Researcher: The target is the phage head closure protein of Prevotellamassilia timonensis: MRAGPMTIKLKLMQPVTTTNRYGEAHTSYKHVRTIWAEQVKMSGSRQEQVAEHFASYAALFRIRSAHPVREHWQVEQLGGYLYNVEAVEPNTRRGLLTLICSRANP

The starting antibody Fv, numbered sequentially along each chain, is: VH: EVQLVESGGGLVRPGRSLRLSCTVSGFTFSNYEMSWVRQAPGKGLEWISFILVKALLGTKEYAASVKGRFTISRDDSKNIAYLQMNSLKTEDTAVYYCTRSNGDYESAEYSSGMAVWGQGTTVTVSS VL: DIQMTQSPSSLSASVGDRVTITCRTSQDIYDLLAWYQQKPGKAPKLLIFDASKLQTGVPSRFSGSGSGTVFTLTISSLQPEDFAAYYCQQGAFTPSTFGQGTRLEIK

Here is the predicted structure of the unmutated complex.
């Protein structure tokens, strides 16, 4: 079975940590590429009843596995929100990754 | 060499139909989003329509000015994109360009812009 | 639909001048803006994509900048072949839209 259609666009944002002359670490994000993606629907009504947990995990995105995205990256859905990538789960049979994301700066 | 060649333009009366063709070569046609853009005499560019690749369900979209009258399609086996233009109006008089998206689907990278354009075919709608 | 407004609509300049053309959008299009040059009787030519990336084969005197809702195309030292029409285009959202164009004429 094929993945669902990849009709949304995500900007992949790589964290870049710099240290100022006072030793303070600051994280900014570098746009690496924009990609096609699928926004995966969570199944069942239970996902809406786990209120605090679903607030922590706001979106699932499916992408091709060739993209370099990792935990602690951000992704921005065009026309949507900015997200933190909390986890990356491979789909071994299909060459896909699932990005498990929370809202950034809600 | 990457090439797009439009054909099918001509002089027609209002209310008639034309079918434009865009024959492509030099790249894997099935991997690219294709668009039509027109330019009326002395005017700017107007995006008309696009058609996505099969992996994106061949989704089609249209500018409001042509929606319901024009139909975009593609035949990946023949390397041809089409624009069926029905119920033509005098305001449809323009040079029609076919274009190819900048990025391809296989890379899964999206970029703005249309890197490849045909030479255009002229459609004149007049009484 | 996203409105794209170019300024100026027309402009006269001399060879060697530095020219800046601005494109303003009615909403945030991130960096997904393209710039085109078009000479009379010819198809448009892509100059800049993704706001600031120079298309292969385009001279380095062309540059683009901006993000969000305001973008600029700069030609650092005009050449005789640069007198043409210029268009911006947003590629972030459907329908894709073009600016109304800027005509650059020799003074």
């Amino acid at each position: 079975m094929r993945a669902g259609p990849m009709t949304i666009k995500l900007k992949l944002m790589q964290p870049v940590t710099t240290t100022n002359r006072y030793g303070e670490a600051h994280t900014s994000y570098k746009h690496v590429r924009t990609i096609w993606a699928e926004q995966v629907k969570m199944s069942g009504s239970r996902q809406e009843q786990v209120a605090e947990h679903f607030a922590s995990y706001a979106a699932l995105f499916r992408i091709r596995s060739a993209h370099p995205v990792r935990e602690h990256w951000q992704v921005e859905q065009l026309g949507g929100y900015l997200y933190n990538v909390e986890a990356v789960e491979p789909n071994t049979r299909r060459g896909l990754l699932t990005l498990i994301c929370s809202r950034a700066n809600p | 060499e990457v090439q797009l060649v439009e054909s099918g333009g001509g002089l027609v009366r209002p209310g008639r139909s034309l079918r434009l063709s865009c024959t492509v070569s030099g790249f894997t046609f099935s991997n690219y989003e294709m668009s039509w853009v027109r330019q009326a005499p002395g005017k700017g560019l107007e995006w008309i329509s696009f058609i996505l690749v099969k992996a994106l369900l061949g989704t089609k979209e249209y500018a409001a000015s042509v929606k319901g009258r024009f139909t975009i399609s593609r035949d990946d086996s023949k390397n041809i994109a089409y624009l069926q233009m029905n119920s033509l109006k005098t305001e449809d008089t323009a040079v029609y360009y076919c274009t190819r998206s900048n990025g391809d689907y296989e890379s899964a990278e999206y970029s703005s812009g249309m890197a490849v354009w045909g030479q255009g075919t002229t459609v004149t709608v007049s009484s | 639909d996203i409105q794209m407004t170019q300024s100026p609509s027309s402009l006269s300049a001399s060879v060697g001048d530095r020219v800046t053309i601005t494109c303003r959008t009615s909403q945030d299009i991130y960096d997904l803006l393209a710039w085109y040059q078009q000479k009379p009787g010819k198809a448009p030519k892509l100059l800049i994509f993704d706001a600031s990336k120079l298309q292969t084969g385009v001279p380095s005197r062309f540059s683009g900048s901006g993000s969000g809702t305001v973008f600029t195309l700069t030609i650092s030292s005009l050449q005789p072949e640069d007198f043409a029409a210029y268009y911006c285009q947003q590629g972030a959202f459907t329908p894709s839209t073009f600016g109304q164009g800027t005509r650059l004429e020799i003074k």

Where does it sit?

Modeller: On target strands and neighbouring loops. Heavy-chain CDR-H3 pairs backbones with target Thr34 and Trp36, CDR-H2 touches Met6, and the light chain covers Lys9, Lys11, Leu78 and Gly79. All structures and outcomes here are computed, not measured.

Researcher: Does heavy-chain Y105I + light-chain F93K raise binding?

Modeller: It doesn't; predicted binding falls sharply. Tyr105 hydrogen-bonds to target Arg64, and Phe93 rests on target Leu78 and Gly79. Isoleucine lacks the hydroxyl and lysine puts charge on a nonpolar patch, but with no reliable pose these are only possible causes.

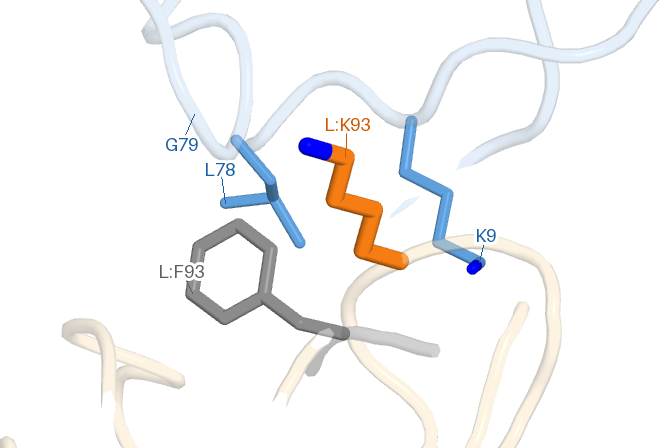
Light-chain F93K near target Lys9, Leu78 and Gly79, with the old side chain gray, the new orange and the target blue. Each close-up shows one of several predicted models, with close polar atoms joined by dashes; the discussion ignores those that don't recur across predictions.

Researcher: Is heavy-chain S107G + light-chain F93N an improvement or a regression?

Modeller: A predicted regression, with an uncertain pose. Ser107 only grazes target His67, so losing the ring against target Leu78 seems the likelier cause.

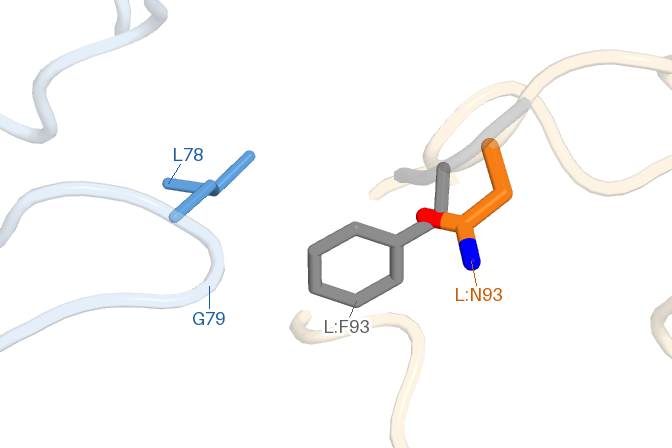
Light-chain F93N near target Leu78 and Gly79.

Researcher: Is light-chain Y30H + D31V expected to increase affinity?

Modeller: No; a large decrease is expected. In CDR-L1, Tyr30 lies against target Lys11, Glu76 and Leu78 and hydrogen-bonds to Gly79's backbone, while Asp31 bonds to target His31. Both bonds may go, though the variant cannot be placed reliably.

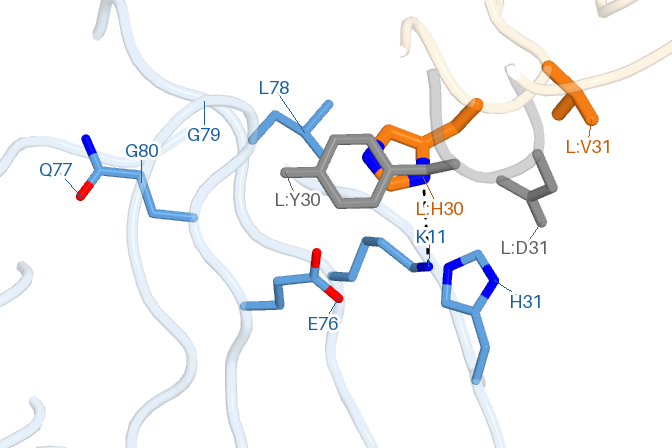
Light-chain Y30H + D31V near target Lys11, His31 and Gly79.

Researcher: What does heavy-chain A108G + light-chain Y30D do to complex formation?

Modeller: It is predicted to be favoured, so this becomes the parent sequence. Asp30 trades tyrosine's broad contact for a salt bridge to target Lys11. Gly108 loses alanine's backbone bond to target Trp36 and only skims the surface, while heavy-chain Leu57 gains contact with target Met6. Either substitution could be responsible.

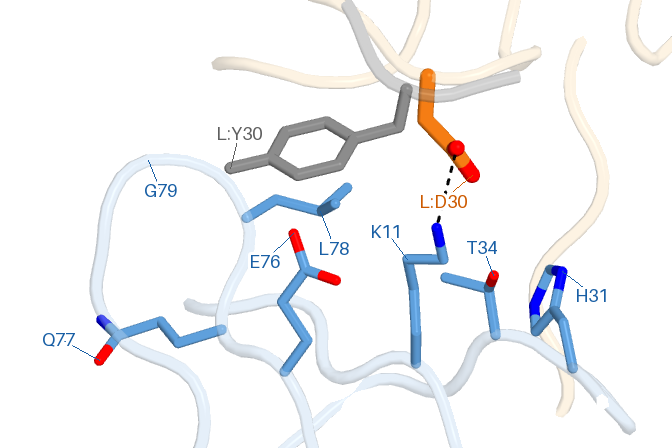
Light-chain Y30D near target Lys11, Glu76 and Leu78.

Researcher: Does heavy-chain V53N + L57G + S101L + light-chain D30Y raise binding?

Modeller: It does in the prediction, and all four carry forward. Tyr30 gives up the salt bridge but regains target Leu78 and the Gly79 bond. Gly57 sheds leucine's packing on target Pro5 and Met6, and positions 53 and 101 make no lasting contact. With the light chain restored, the net gain over the start comes from the heavy chain.

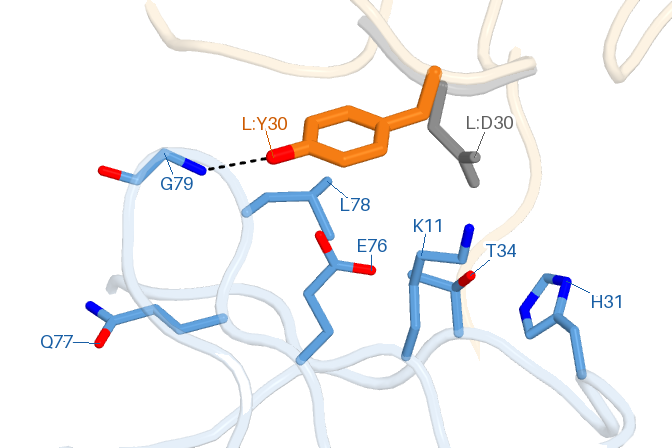
Light-chain D30Y near target Lys11, Leu78 and Gly79.

Researcher: Is heavy-chain E33A + G58Y an improvement or a regression?

Modeller: A predicted improvement, and the new parent sequence. Neither position, in CDR-H1 and CDR-H2, holds the target before or after. Yet heavy-chain Leu56, Thr59 and Tyr105 gain packing on target Arg64, Met6 and Trp36 respectively, perhaps because the loops settle differently.

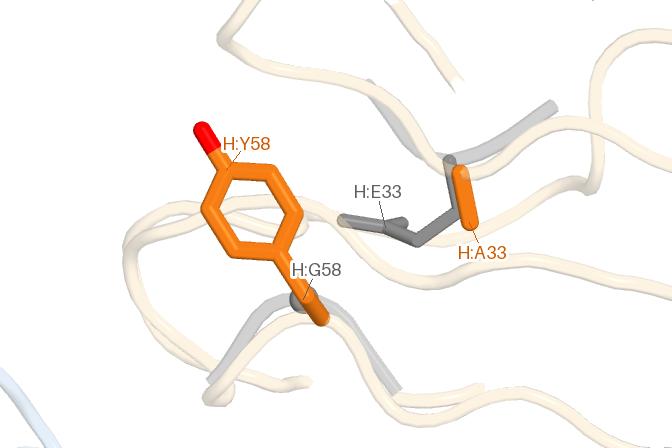
Heavy-chain E33A + G58Y, with no target residue close enough to draw.

Researcher: Is heavy-chain G57L + Y105S expected to increase affinity?

Modeller: No; essentially no change is expected, so the parent sequence stays. Ser105 loses tyrosine's contact with target Trp36, and heavy-chain Leu56 loses its backbone bond to target Met6. Leu57 now meets target Pro5 and heavy-chain Ala55 bonds to target Arg64, which may compensate.

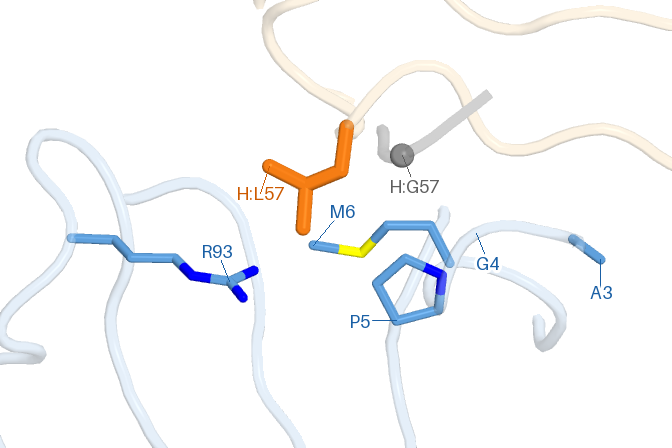
Heavy-chain G57L near target Gly4, Pro5 and Met6.

Researcher: How does heavy-chain E106T + G108R affect complex formation?

Modeller: It is predicted to be strongly disfavoured. Arg108 keeps the backbone bond to target Trp36 that Gly108 makes in this parent sequence, and adds a salt bridge to target Glu38. However, it brings positive charge beside target Arg64, Thr106 loses the backbone bond to that arginine, and heavy-chain Leu56 leaves target Met6.

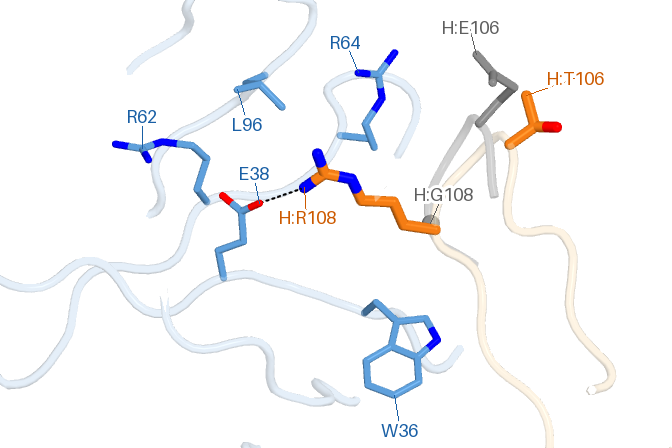
Heavy-chain G108R + E106T near target Trp36, Glu38 and Arg64.

Researcher: Does heavy-chain F50N + G57Q + T59I + light-chain D31L raise binding?

Modeller: It doesn't; predicted binding drops. Asn50 loses the ring's packing on target Trp36. Ile59 touches target Pro5 but, lacking a hydroxyl, loses threonine's bond to Met6's backbone. Gln57 and Leu31 hardly reach the target, and heavy-chain Leu56 loses its Met6 bond too.

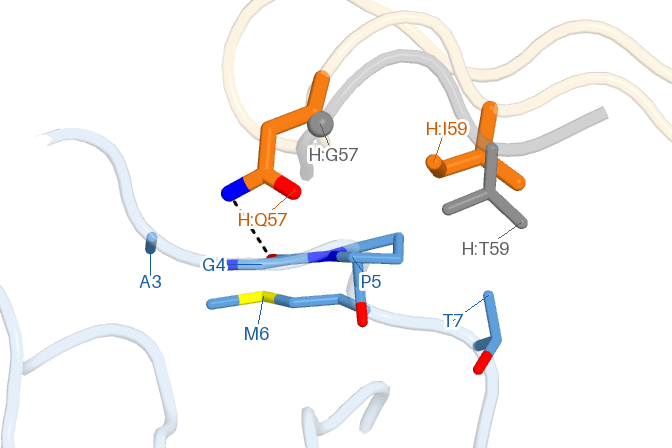
Heavy-chain T59I + G57Q near target Pro5, Met6 and Thr7.

Researcher: Is heavy-chain G57N + light-chain Y30R an improvement or a regression?

Modeller: A predicted regression. Arg30 pairs with target Glu76 but sits beside positively charged Lys11 and gives up Leu78 and Gly79. Asn57 bonds to target Gly4's backbone, while heavy-chain Leu56 again loses its Met6 bond. The new bonds apparently don't repay the losses.

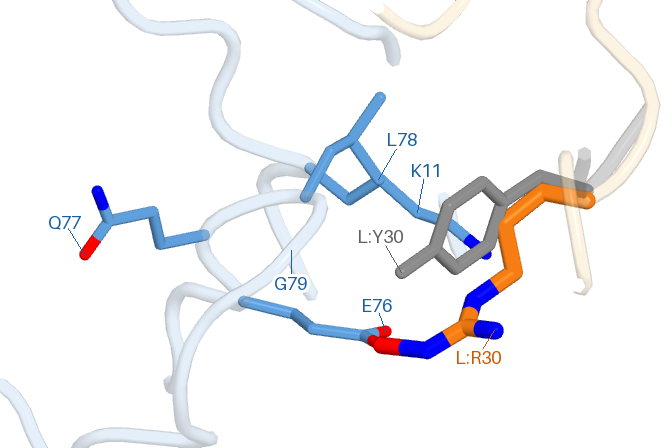
Light-chain Y30R near target Lys11 and Glu76.

Researcher: Is heavy-chain L52A + G108K expected to increase affinity?

Modeller: No; a steep decrease is expected. Both positions lose target Trp36: Ala52 lacks leucine's reach, and Lys108 lies against target Arg64 without the backbone bond. Heavy-chain Thr59 also releases target Met6.

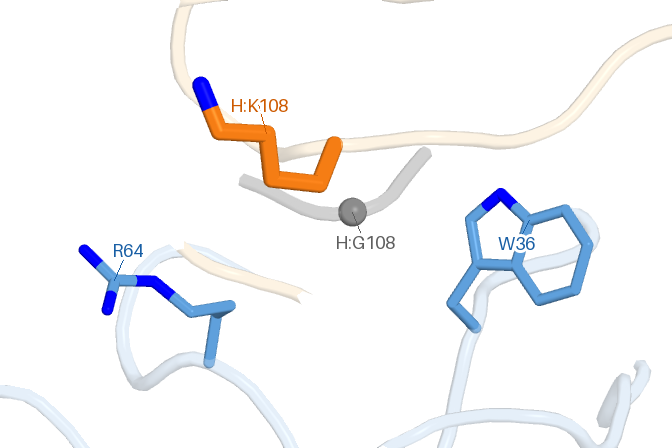
Heavy-chain G108K near target Trp36 and Arg64.

Researcher: What happens to complex formation with heavy-chain G57L + G108A?

Modeller: It is predicted to be disfavoured. Ala108 keeps the backbone bond and adds packing on target Trp36, and Leu57 only brushes the target, but heavy-chain Leu56 and Thr59 lose their bonds to target Met6. G57L was tolerated alongside Y105S, so suspicion falls on alanine's methyl group, without proof.

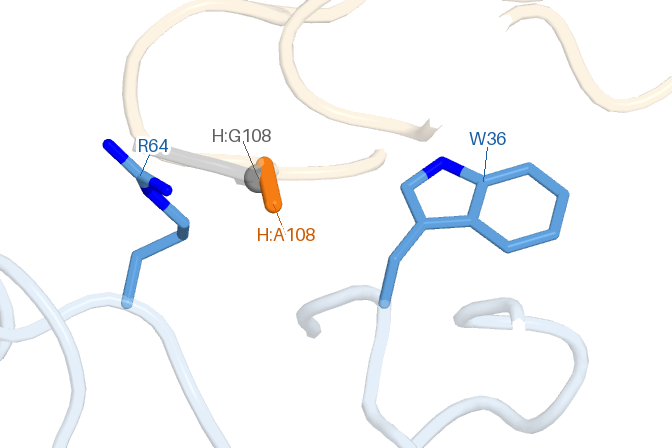
Heavy-chain G108A near target Trp36 and Arg64.

Researcher: Does heavy-chain G108I + light-chain F93V raise binding?

Modeller: It doesn't; predicted binding is much weaker. Ile108 swaps the bond to target Trp36 for contacts with Arg64 and His67, and heavy-chain Leu56 and Glu106 lose their hold on Arg64. Val93 seems too short to cover target Leu78 and Gly79.

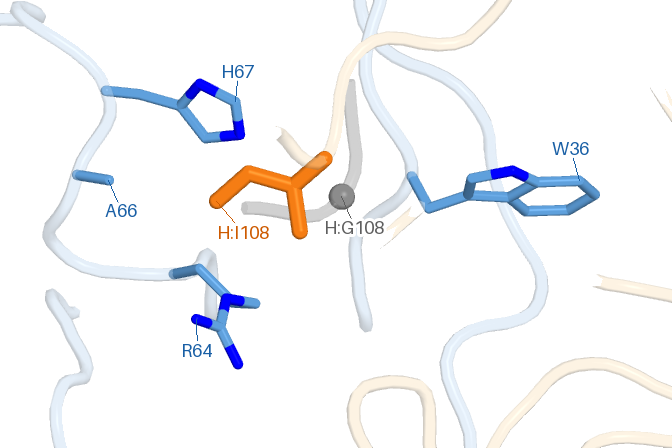
Heavy-chain G108I near target Trp36, Arg64 and His67.

Researcher: Is heavy-chain G108D + light-chain Y30F an improvement or a regression?

Modeller: A large predicted regression, with no dependable pose. Phe30 lacks the hydroxyl that probably bonds to target Gly79. Aspartate might seem suited to target Arg64, so the result hints that bulk at 108 matters beyond charge.

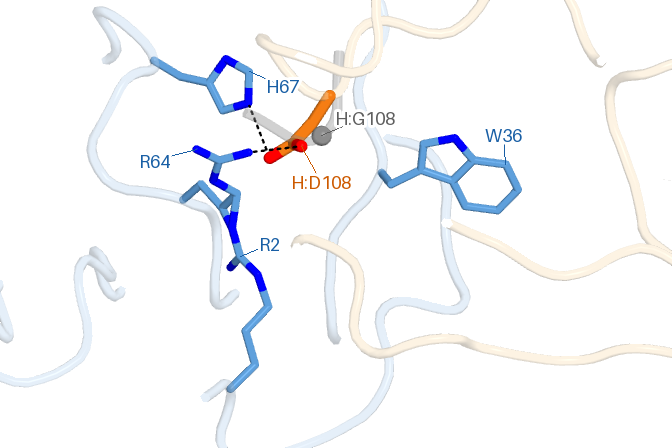
Heavy-chain G108D near target Trp36, Arg64 and His67.

Researcher: Is heavy-chain L56G + light-chain Y30W + G91P + F93M expected to increase affinity?

Modeller: No; a decrease is expected. Trp30 covers more target surface but loses the Gly79 bond. Met93 keeps target Leu78 without Gly79, and Pro91 loses a faint touch on target Lys9. Gly56 gives up target Met6, Trp36 and Arg64, plausibly the greatest cost.

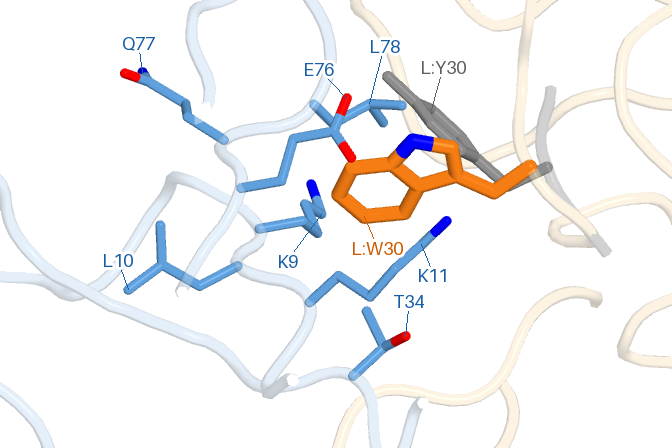
Light-chain Y30W near target Lys11, Glu76 and Leu78.

Researcher: How does heavy-chain L56I + Y105E + Y110R + light-chain L32F affect complex formation?

Modeller: It is predicted to be heavily disfavoured, and the pose is unresolved. All three heavy-chain positions pack on target Trp36 in the parent sequence, and two become charged. Arg110 might also repel target Lys9, which tyrosine lies against. Leu32 has only marginal contact with target Leu78 to lose.

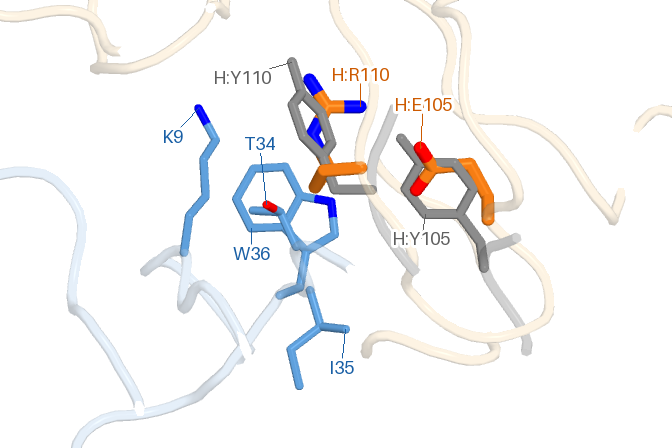
Heavy-chain Y110R + Y105E near target Lys9, Thr34 and Trp36.

Researcher: Does heavy-chain E106M + G108N raise binding?

Modeller: It doesn't; predicted binding falls a long way. Asn108 keeps the bond to target Trp36 and presses on Arg64, but Met106 and heavy-chain Leu56 lose their grip on that arginine. Heavy-chain Glu109 also loses its salt bridge to target Arg33. Crowding could explain this.

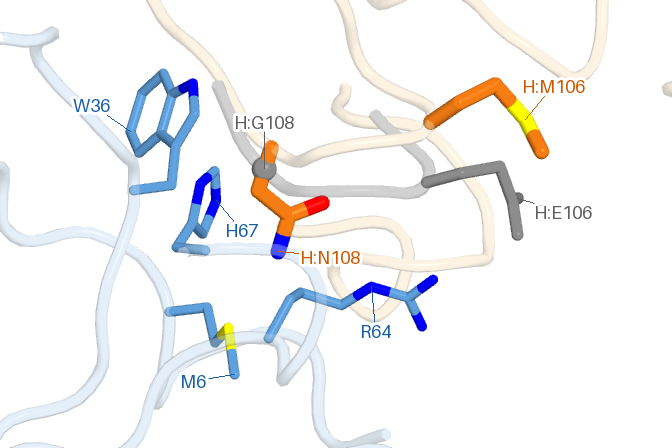
Heavy-chain G108N + E106M near target Trp36 and Arg64.

Researcher: Which design comes out best?

Modeller: The round six parent sequence, with a confidently modelled interface and far better predicted binding than the start. It carries heavy-chain E33A + V53N + L57G + G58Y + S101L + A108G and the original light chain: VH: EVQLVESGGGLVRPGRSLRLSCTVSGFTFSNYAMSWVRQAPGKGLEWISFILNKALGYTKEYAASVKGRFTISRDDSKNIAYLQMNSLKTEDTAVYYCTRLNGDYESGEYSSGMAVWGQGTTVTVSS VL: DIQMTQSPSSLSASVGDRVTITCRTSQDIYDLLAWYQQKPGKAPKLLIFDASKLQTGVPSRFSGSGSGTVFTLTISSLQPEDFAAYYCQQGAFTPSTFGQGTRLEIK

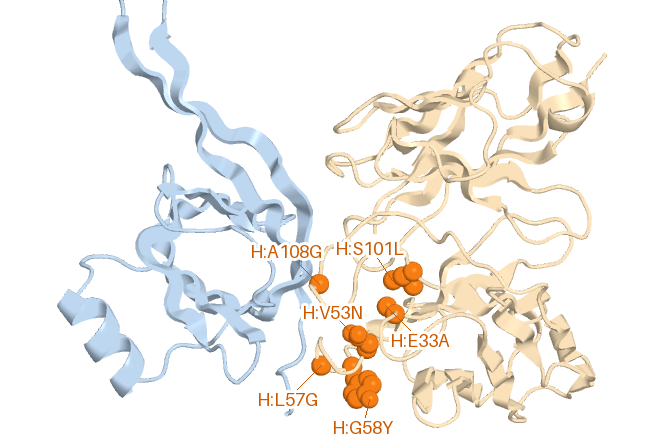
The final complex, target pale blue and binder pale orange, with side chains that differ from the start as orange spheres.

Researcher: What does this target want from a binder?

Modeller: The predictions favour nonpolar and aromatic side chains around target Trp36, from heavy-chain Phe50, Leu52, Leu56 and Tyr110; Tyr105 appears more negotiable. They favour backbone pairing of heavy-chain Leu56, Gly108 and Tyr110 with target Met6, Trp36 and Thr34, supported by Thr59's hydroxyl at Met6 and Glu109's charge at Arg33. On the light chain, Tyr30 and Phe93 suit target Leu78 and Gly79, although aspartate at 30, beside target Lys11, also features in an improved design.

Keep glycine at heavy-chain 108: every variant with a side chain restored there fares worse, though always alongside another substitution. Avoid positive charge beside target Arg64, Lys9 or Lys11, and avoid trading the established backbone bonds for extra side-chain contact.